User: The target is WAPL (Wings apart-like protein) from Andropogoneae, possibly a single domain: MEAEEYGEMMESVDEVTFALDELRPAAQKRTRRASLLALRGICASAERRRVLRSQGLVQQIIDAILVLDIDDPPCAIAAGALLFVLASDVSTS

The starting binder is an antibody Fv: VH: QVQLQQSGAELVKPGASVKLSCKASGYASTTPYSYWVKQRPGQGLEWIGEITIVRDKTNFNEKFKSKATLTVDKSSSTAYMQLSSLTSEDSAVYYCTRGIVLDYWGQGTLVTVSA VL: DIQMTQSPASLSVSVGETVTITCRASENVGKYFAWYQQKQGKSPQLLVYAVSVLADGVPSRFSGSGSGTQYSLKINSLQSEDFGSYYCQHSYTEPITFGGGTKLEIK

Predicted complex (target, then binder):
């Protein structure tokens, strides 16, 4: 693996793990919303989703969404879109 | 396949310290949180605390805040818990666990504090 | 701290029976609620999370339910591999706490 490709992979892993930390139950709704939107942006790329799946992070994102008690429409929409994209990739791999 | 491997059993004297390790491999190594849980013989589970891997941020059960120190070495995917000023009350099995929903558990490390 | 009170503390049942274990939280924990199974001499294993979502590989005879402060784990048609201890747990606020456990023994 080229050093540039490895660096880009680790940046994606770091971005996702950072966003997942902000989805803790104690996090404020504002912080939670920003993190869900960030995850949606990261996961919009099929290449980045493939990297995240190879690192086992797709399931961690799904688990984080499933444990959230989402009572905010923007968060619910972001979470739903994210789940849809991640579930679609499972069927193609 | 073992995804969280904990260090071996410890037999220590009162007043000493011990440092337990938990090495993550496979999918467990990319999970964002590392947790530690205490179980005394024949008893239930107690959450000791957690450390977030990327931020090195710790949160403790107040009961253990002066007892336990949590650290992580990202390059080796190894989490550590140091227990200080050991007493017989600290004799237990200690589990490391990881994942958003605690879906990865180590095999446990028995710590026995005996005069 | 949120206290998690499990009932019963122990239960002796036959294979094929239906079992319900309850857990009461001292305050509303919403969906931040999970069940763990611990077989003798083994580590705890996640059984149910988010109240009702079965962990990967968990048989459909297990089901979780509840809301607010009252939660239940139901085991339909109990199997011999289901004996062990069961713990409820909340992750609503810190500290994360577990119930005292329910020991399930096969008659």
């Amino acid at each position: 693996m080229e050093a540039e490709e490895y660096g880009e992979m680790m940046e994606s892993v770091d971005e996702v793990t950072f966003a997942l930390d902000e989805l803790r139950p104690a996090a404020q709704k504002r912080t939670r919303r920003a993190s869900l939107l960030a995850l949606r942006g990261i996961c919009a790329s099929a290449e980045r989703r493939r990297v995240l799946r190879s690192q086992g992070l797709v399931q961690q994102i799904i688990d984080a969404i499933l444990v959230l008690d989402i009572d905010d429409p923007p968060c619910a929409i972001a979470a739903g879109a994210l789940l849809f994209v991640l579930a679609s990739d499972v069927s193609t791999s | 396949q073992v995804q969280l491997q904990q260090s071996g059993a410890e037999l220590v004297k009162p007043g000493a310290s011990v440092k337990l390790s938990c090495k993550a491999s496979g999918y467990a190594s990319t999970t964002p949180y590392s947790y530690w849980v205490k179980q005394r013989p024949g008893q239930g589970l107690e959450w000791i605390g957690e450390i977030t891997i990327v931020r090195d941020k710790t949160n403790f059960n107040e009961k253990f805040k002066s007892k336990a120190t949590l650290t992580v070495d990202k390059s080796s995917s190894t989490a550590y818990m140091q227990l200080s000023s050991l007493t017989s009350e600290d004799s237990a099995v200690y589990y490391c666990t990881r994942g958003i929903v605690l879906d990865y558990w180590g095999q446990g490390t028995l710590v026995t504090v005996s005069a | 701290d949120i206290q998690m009170t499990q009932s019963p503390a122990s239960l002796s049942v036959s294979v094929g029976e239906t079992v319900t274990i309850t857990c009461r939280a001292s305050e509303n924990v919403g969906k931040y609620f999970a069940w763990y199974q611990q077989k003798q001499g083994k580590s705890p294993q996640l059984l149910v999370y988010a109240v009702s979502v079965l962990a990967d590989g968990v048989p459909s005879r297990f089901s979780g339910s509840g809301s607010g402060t009252q939660y239940s784990l139901k085991i339909n048609s109990l199997q011999s591999e289901d004996f062990g201890s069961y713990y409820c747990q909340h992750s609503y606020t810190e500290p994360i706490t577990f119930g005292g456990g329910t020991k399930l023994e096969i008659k």

Where is the site?

Reply: It is mostly helical. One target stretch includes Phe18, Leu20, acidic Asp21 and Glu22, and basic Arg24. Another includes Gln55, Gln60, Asp63 and hydrophobic Leu66 and Val67. Numbering is sequential along each chain, not an antibody scheme. Every structure and outcome here is computed, with nothing measured in a lab.

User: What does the first round's mutation, heavy-chain Ile100Leu in CDR-H3, do?

Reply: It is predicted to be harmful, so the start remains the running best. Neither design settles reliably on the target, leaving no contacts to explain the difference.

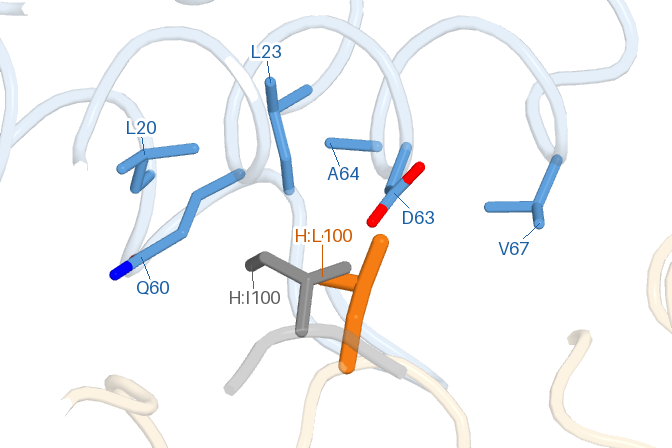
Heavy-chain Ile100Leu, old side chain gray and new orange, with target residues including Leu20, Gln60 and Asp63 in blue. Here and below, any dashes link polar atoms that lie close in one sampled model; the text goes by what most predictions agree on, which may be fewer bonds.

User: And light-chain Tyr49His, in the framework?

Reply: Predicted binding is improved, and this becomes the running best. The antibody now has a credible placement, with His49 against target Asp63. A smaller ring that can carry positive charge may suit that acidic neighbour.

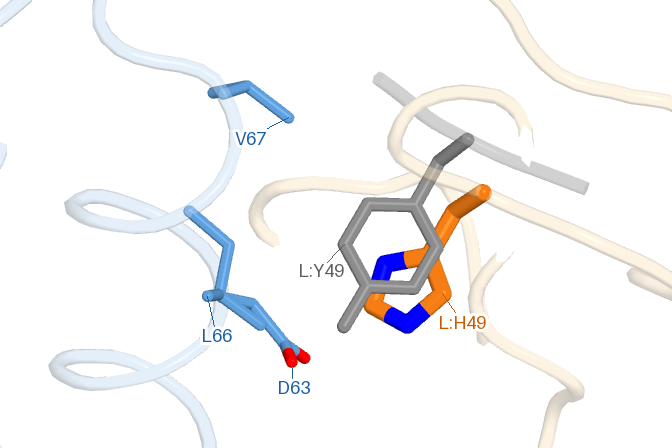
Light-chain Tyr49His with target Asp63, Leu66 and Val67.

User: What about heavy-chain Gly99Leu in CDR-H3?

Reply: It is predicted to be very harmful and is dropped. Glycine only grazes target Gln60, yet with leucine the placement becomes uncertain. The loop may need glycine's small size or backbone freedom.

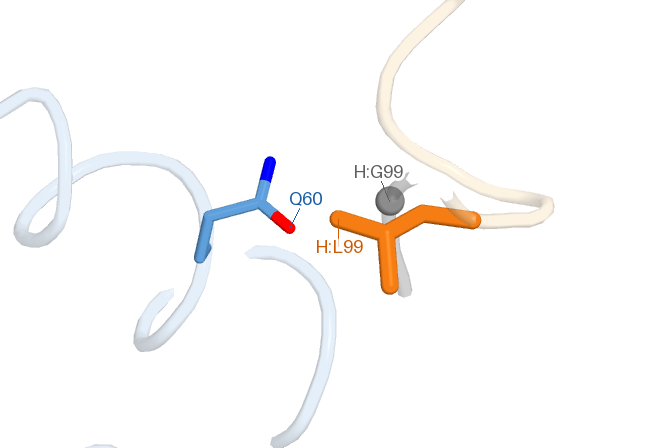
Heavy-chain Gly99Leu laid onto the earlier pose, with target Gln60.

User: How does heavy-chain Val54Leu in CDR-H2 fare?

Reply: Predicted binding is essentially unchanged, and the running best keeps valine. Valine rests on target Thr17, while leucine just brushes Asp14 and Thr17, suggesting some tolerance in this contact.

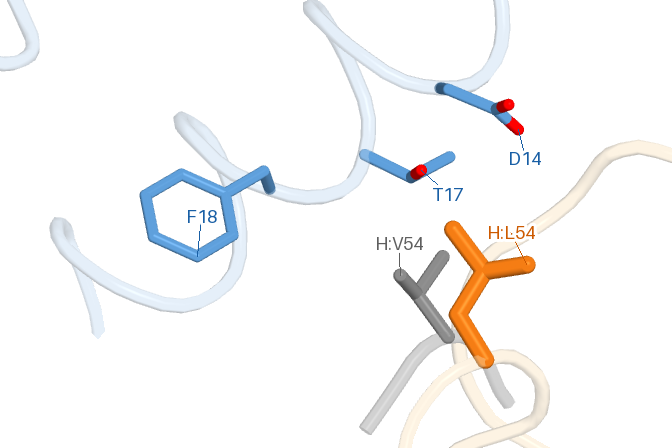
Heavy-chain Val54Leu with target Asp14, Thr17 and Phe18.

User: And heavy-chain Val101Pro in CDR-H3?

Reply: Predicted binding is sharply reduced, so valine stays. It lies against target Asp63, whereas the variant has no dependable placement. Proline restricts the backbone and removes its amide hydrogen, which may distort the loop.

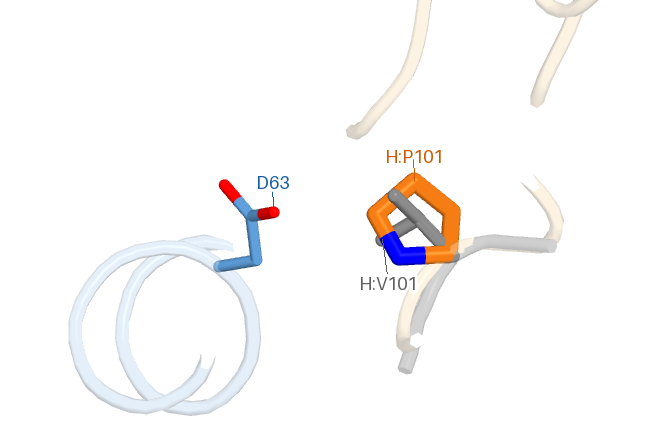
Heavy-chain Val101Pro laid onto the earlier pose, with target Asp63.

User: What does heavy-chain Ile100Leu do now that light-chain His49 is present?

Reply: It is predicted to be very harmful and is discarded. Isoleucine nestles against target Gln60, Asp63 and Ala64, and its backbone hydrogen-bonds to Gln60. The leucine variant cannot be placed reliably. Both residues are hydrophobic and equal in size, so the branching probably matters.

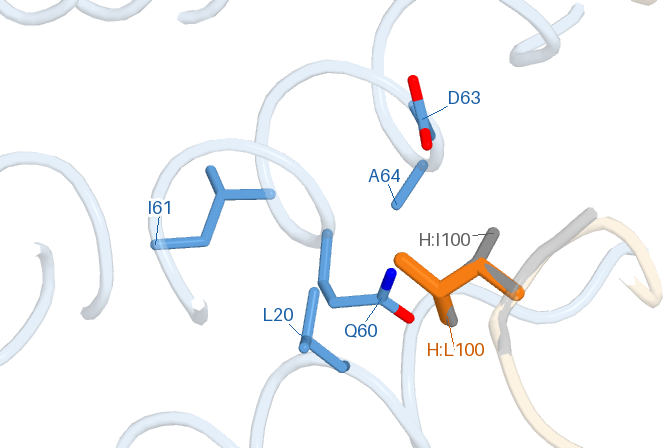
Heavy-chain Ile100Leu laid onto the earlier pose, with target Leu20, Gln60, Asp63 and Ala64.

User: What happens with heavy-chain Arg55Asn in CDR-H2?

Reply: Predicted binding is greatly reduced, and arginine is kept. It lies on target Phe18 and forms salt bridges with Asp21 and Glu22. Short, neutral asparagine cannot replace those charge pairs, which may be why the placement becomes uncertain.

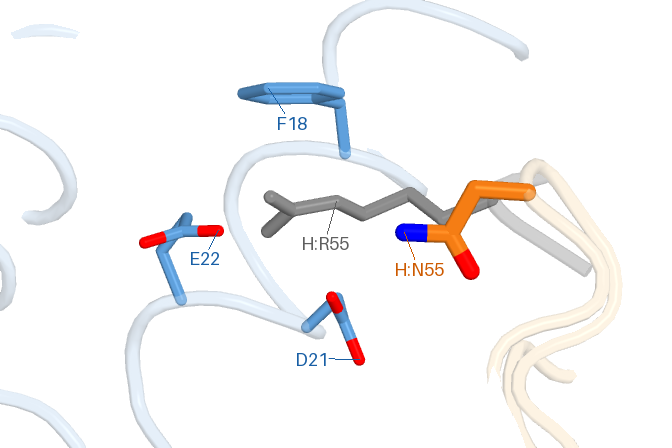
Heavy-chain Arg55Asn laid onto the earlier pose, with target Phe18, Asp21 and Glu22.

User: And heavy-chain Gly99Pro?

Reply: This mutation is predicted to be very harmful, so glycine remains. Its light touch on target Gln60 gives way to an ill-defined complex. That contact explains little, but the leucine and proline results both suggest a need for minimal bulk or a flexible backbone.

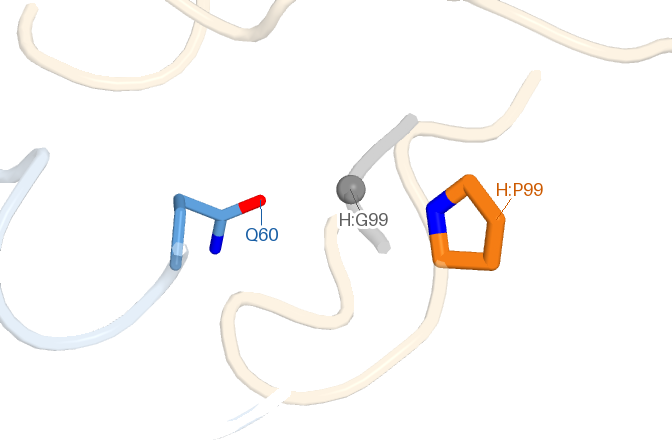
Heavy-chain Gly99Pro laid onto the earlier pose, with target Gln60.

User: How about heavy-chain Arg55Tyr?

Reply: Predicted binding is steeply reduced, with no trustworthy placement, and arginine stays. Tyrosine could in principle stack on target Phe18, but like asparagine it offers Asp21 and Glu22 no positive charge, the likely missing ingredient.

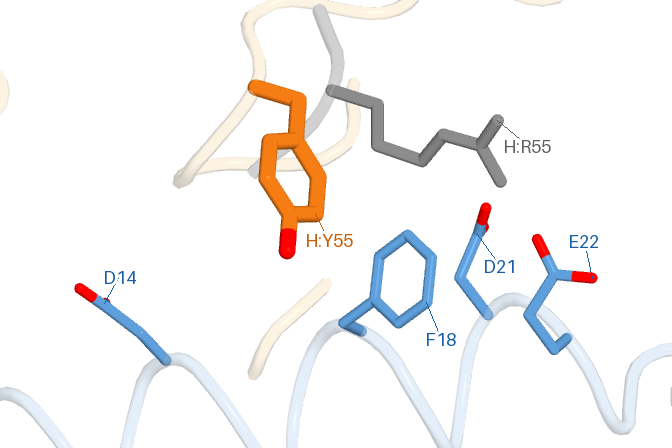
Heavy-chain Arg55Tyr with target Asp14, Phe18, Asp21 and Glu22.

User: What does heavy-chain Val101Tyr do?

Reply: It is predicted to be very harmful and is set aside. Valine's contact with target Asp63 has no reliable counterpart in the variant. Together with proline, this suggests the position wants a compact side chain on an ordinary backbone.

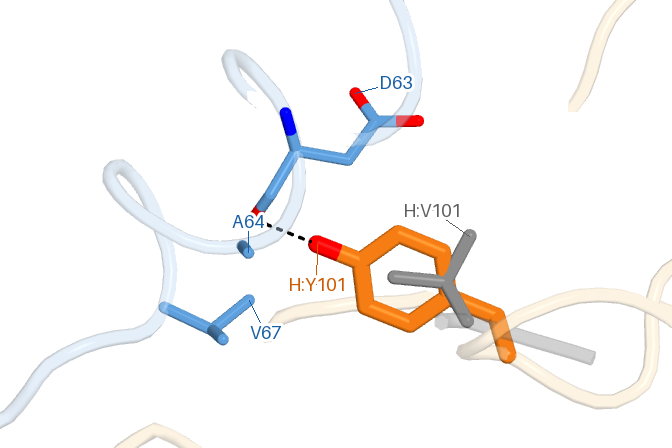
Heavy-chain Val101Tyr with target Asp63, Ala64 and Val67.

User: And heavy-chain Thr30Leu in CDR-H1?

Reply: Predicted binding is greatly reduced, so threonine is retained. It hydrogen-bonds to the backbone of target Gln55 and sits against Gln55 and Leu57. Leucine is bulkier and lacks the hydroxyl, and either difference might account for the variant's uncertain placement.

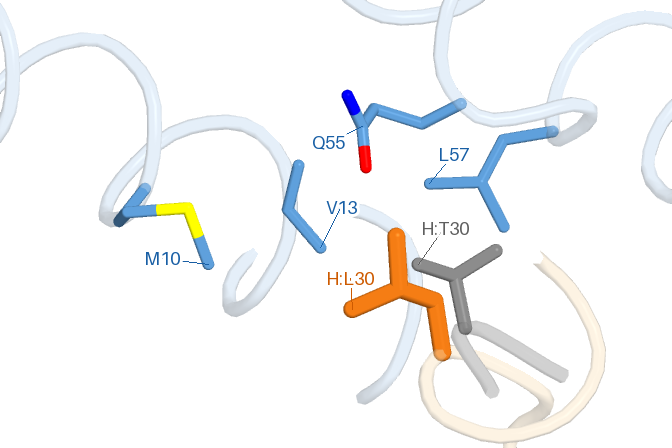
Heavy-chain Thr30Leu with target Met10, Val13, Gln55 and Leu57.

User: This round pairs heavy-chain Pro32Leu in CDR-H1 with light-chain Val53Ala in CDR-L2. What happens?

Reply: The pair is predicted to be very harmful, and neither is kept. Proline contacts target Thr17 and Leu20, and valine meets target Leu66; the variant has no settled position. Lost loop rigidity or lost hydrophobic contact could be responsible, but the mutations' effects cannot be separated.

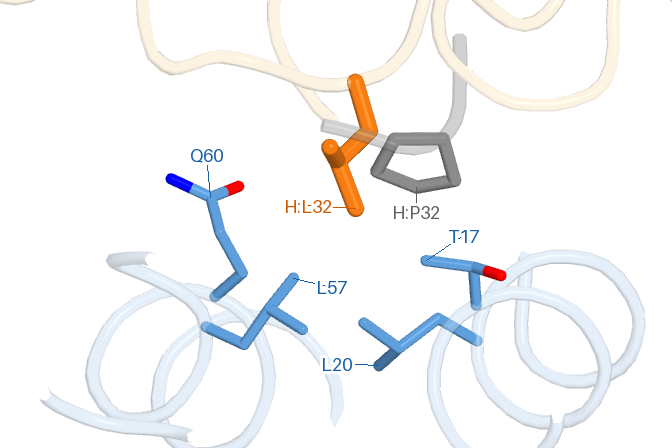
Heavy-chain Pro32Leu with target Thr17, Leu20, Leu57 and Gln60.

User: What about heavy-chain Thr52Ile in CDR-H2 with light-chain Tyr92Leu in CDR-L3?

Reply: Together they are predicted to be helpful, and both enter the running best. Threonine only skims target Asp21, and tyrosine target Pro25, while each replacement rests more fully on the same partner. Heavy-chain Val54 also gains contact with target Phe18. Closer packing plausibly explains the gain, though neither mutation can be credited alone.

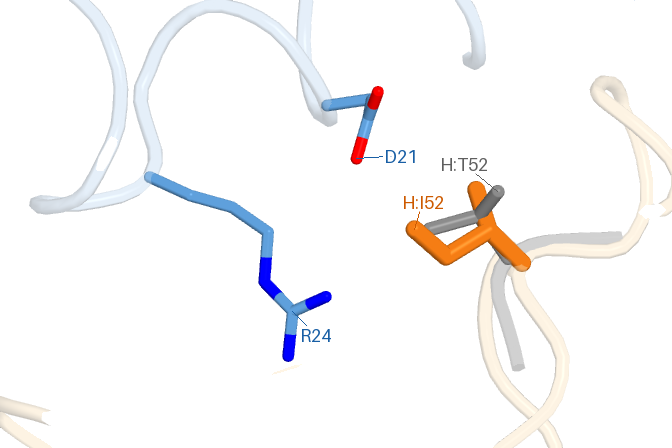
Heavy-chain Thr52Ile with target Asp21 and Arg24.

User: And heavy-chain Asp103Lys in CDR-H3 with the reversal light-chain Leu92Tyr?

Reply: Predicted binding is sharply reduced, so both are dropped. Aspartate hydrogen-bonds to target Gln60 but sits near the like-charged target Asp63, while leucine contacts target Pro25. Lysine might seem a better charge match, yet the complex becomes ill-defined. Either mutation could be responsible.

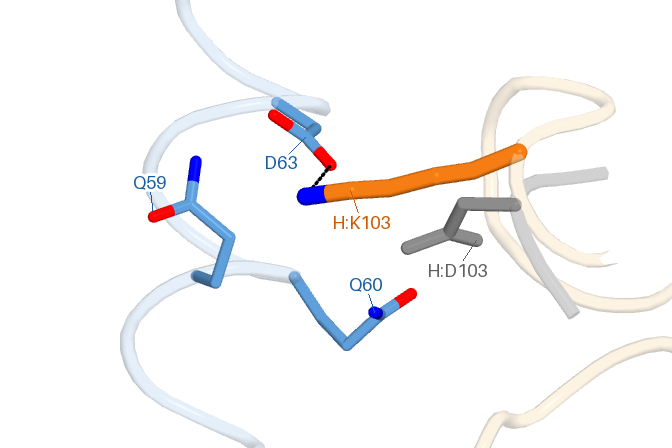
Heavy-chain Asp103Lys with target Gln59, Gln60 and Asp63.

User: How does heavy-chain Tyr33Phe in CDR-H1 fare?

Reply: Predicted binding is improved, making this the running best. The ring stays against target Asp21 and Arg24 but loses its hydrogen bond to Asp21. The contacts do not explain the gain; perhaps that bond did not repay the cost of stripping water from the hydroxyl.

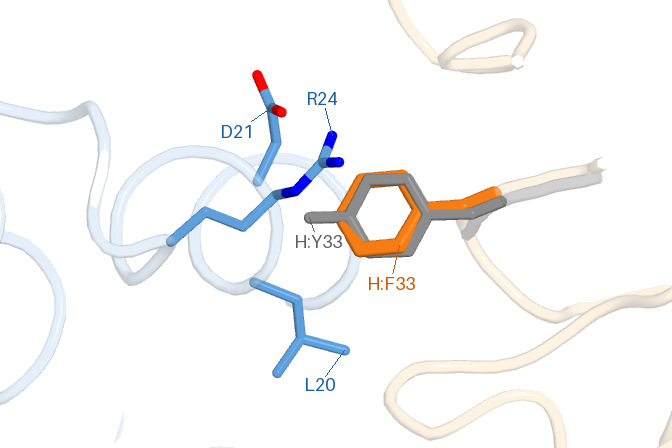
Heavy-chain Tyr33Phe with target Leu20, Asp21 and Arg24.

User: And heavy-chain Asp103Glu?

Reply: It is predicted to be very harmful, and aspartate stays. Glutamate keeps the negative charge, but the placement becomes unreliable. Its extra length may spoil the hydrogen bond to target Gln60 or push that charge toward target Asp63. Lysine is also longer, consistent with a need for short reach.

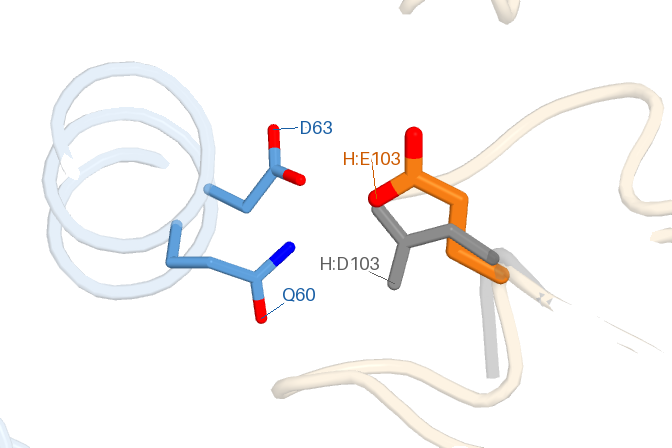
Heavy-chain Asp103Glu laid onto the earlier pose, with target Gln60 and Asp63.

User: Which design is best overall?

Reply: The one carrying heavy-chain Tyr33Phe and Thr52Ile with light-chain Tyr49His and Tyr92Leu: VH: QVQLQQSGAELVKPGASVKLSCKASGYASTTPFSYWVKQRPGQGLEWIGEIIIVRDKTNFNEKFKSKATLTVDKSSSTAYMQLSSLTSEDSAVYYCTRGIVLDYWGQGTLVTVSA VL: DIQMTQSPASLSVSVGETVTITCRASENVGKYFAWYQQKQGKSPQLLVHAVSVLADGVPSRFSGSGSGTQYSLKINSLQSEDFGSYYCQHSLTEPITFGGGTKLEIK

Its predicted binding is greatly improved over the start, though confidence in the modelled interface is only moderate.

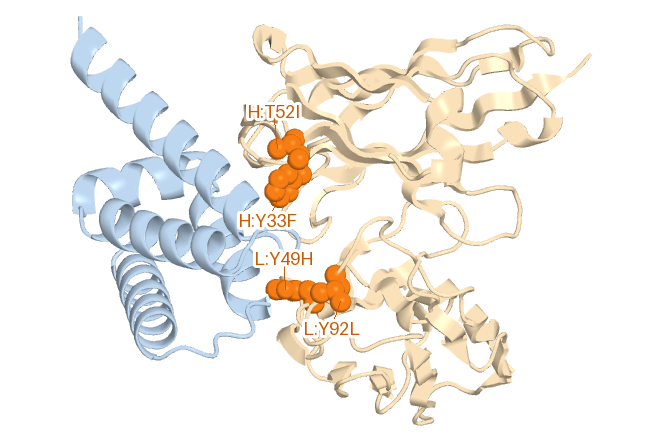
The whole final complex, target pale blue and binder pale orange, with side chains that differ from the start as orange spheres.

User: What does this target want from a binder?

Reply: Along the target's first stretch, the predictions favor a long, positive heavy-chain Arg55 facing target Asp21 and Glu22, with hydrophobic heavy-chain Phe33 and Ile52 nearby. Heavy-chain position 54 accepts valine or leucine. Heavy-chain Glu50 pairs with target Arg24, though no round tests it.

Along the second stretch, they favor a small hydroxyl-bearing heavy-chain Thr30 at target Gln55. Around target Gln60 and Asp63, they favor light-chain His49 and a closely fitted heavy-chain loop: flexible Gly99, beta-branched Ile100 and Val101, and short, hydrogen-bonding Asp103. Heavy-chain Pro32 and Ile52 and light-chain Val53 and Leu92 are supported only by paired mutations.

In the heavy chain, the predictions argue against removing the charge at 55, replacing the hydroxyl at 30 with hydrophobic bulk, or adding bulk or proline at 99 and 101. Even conservative swaps in CDR-H3, such as Ile100Leu and Asp103Glu, are predicted to be harmful.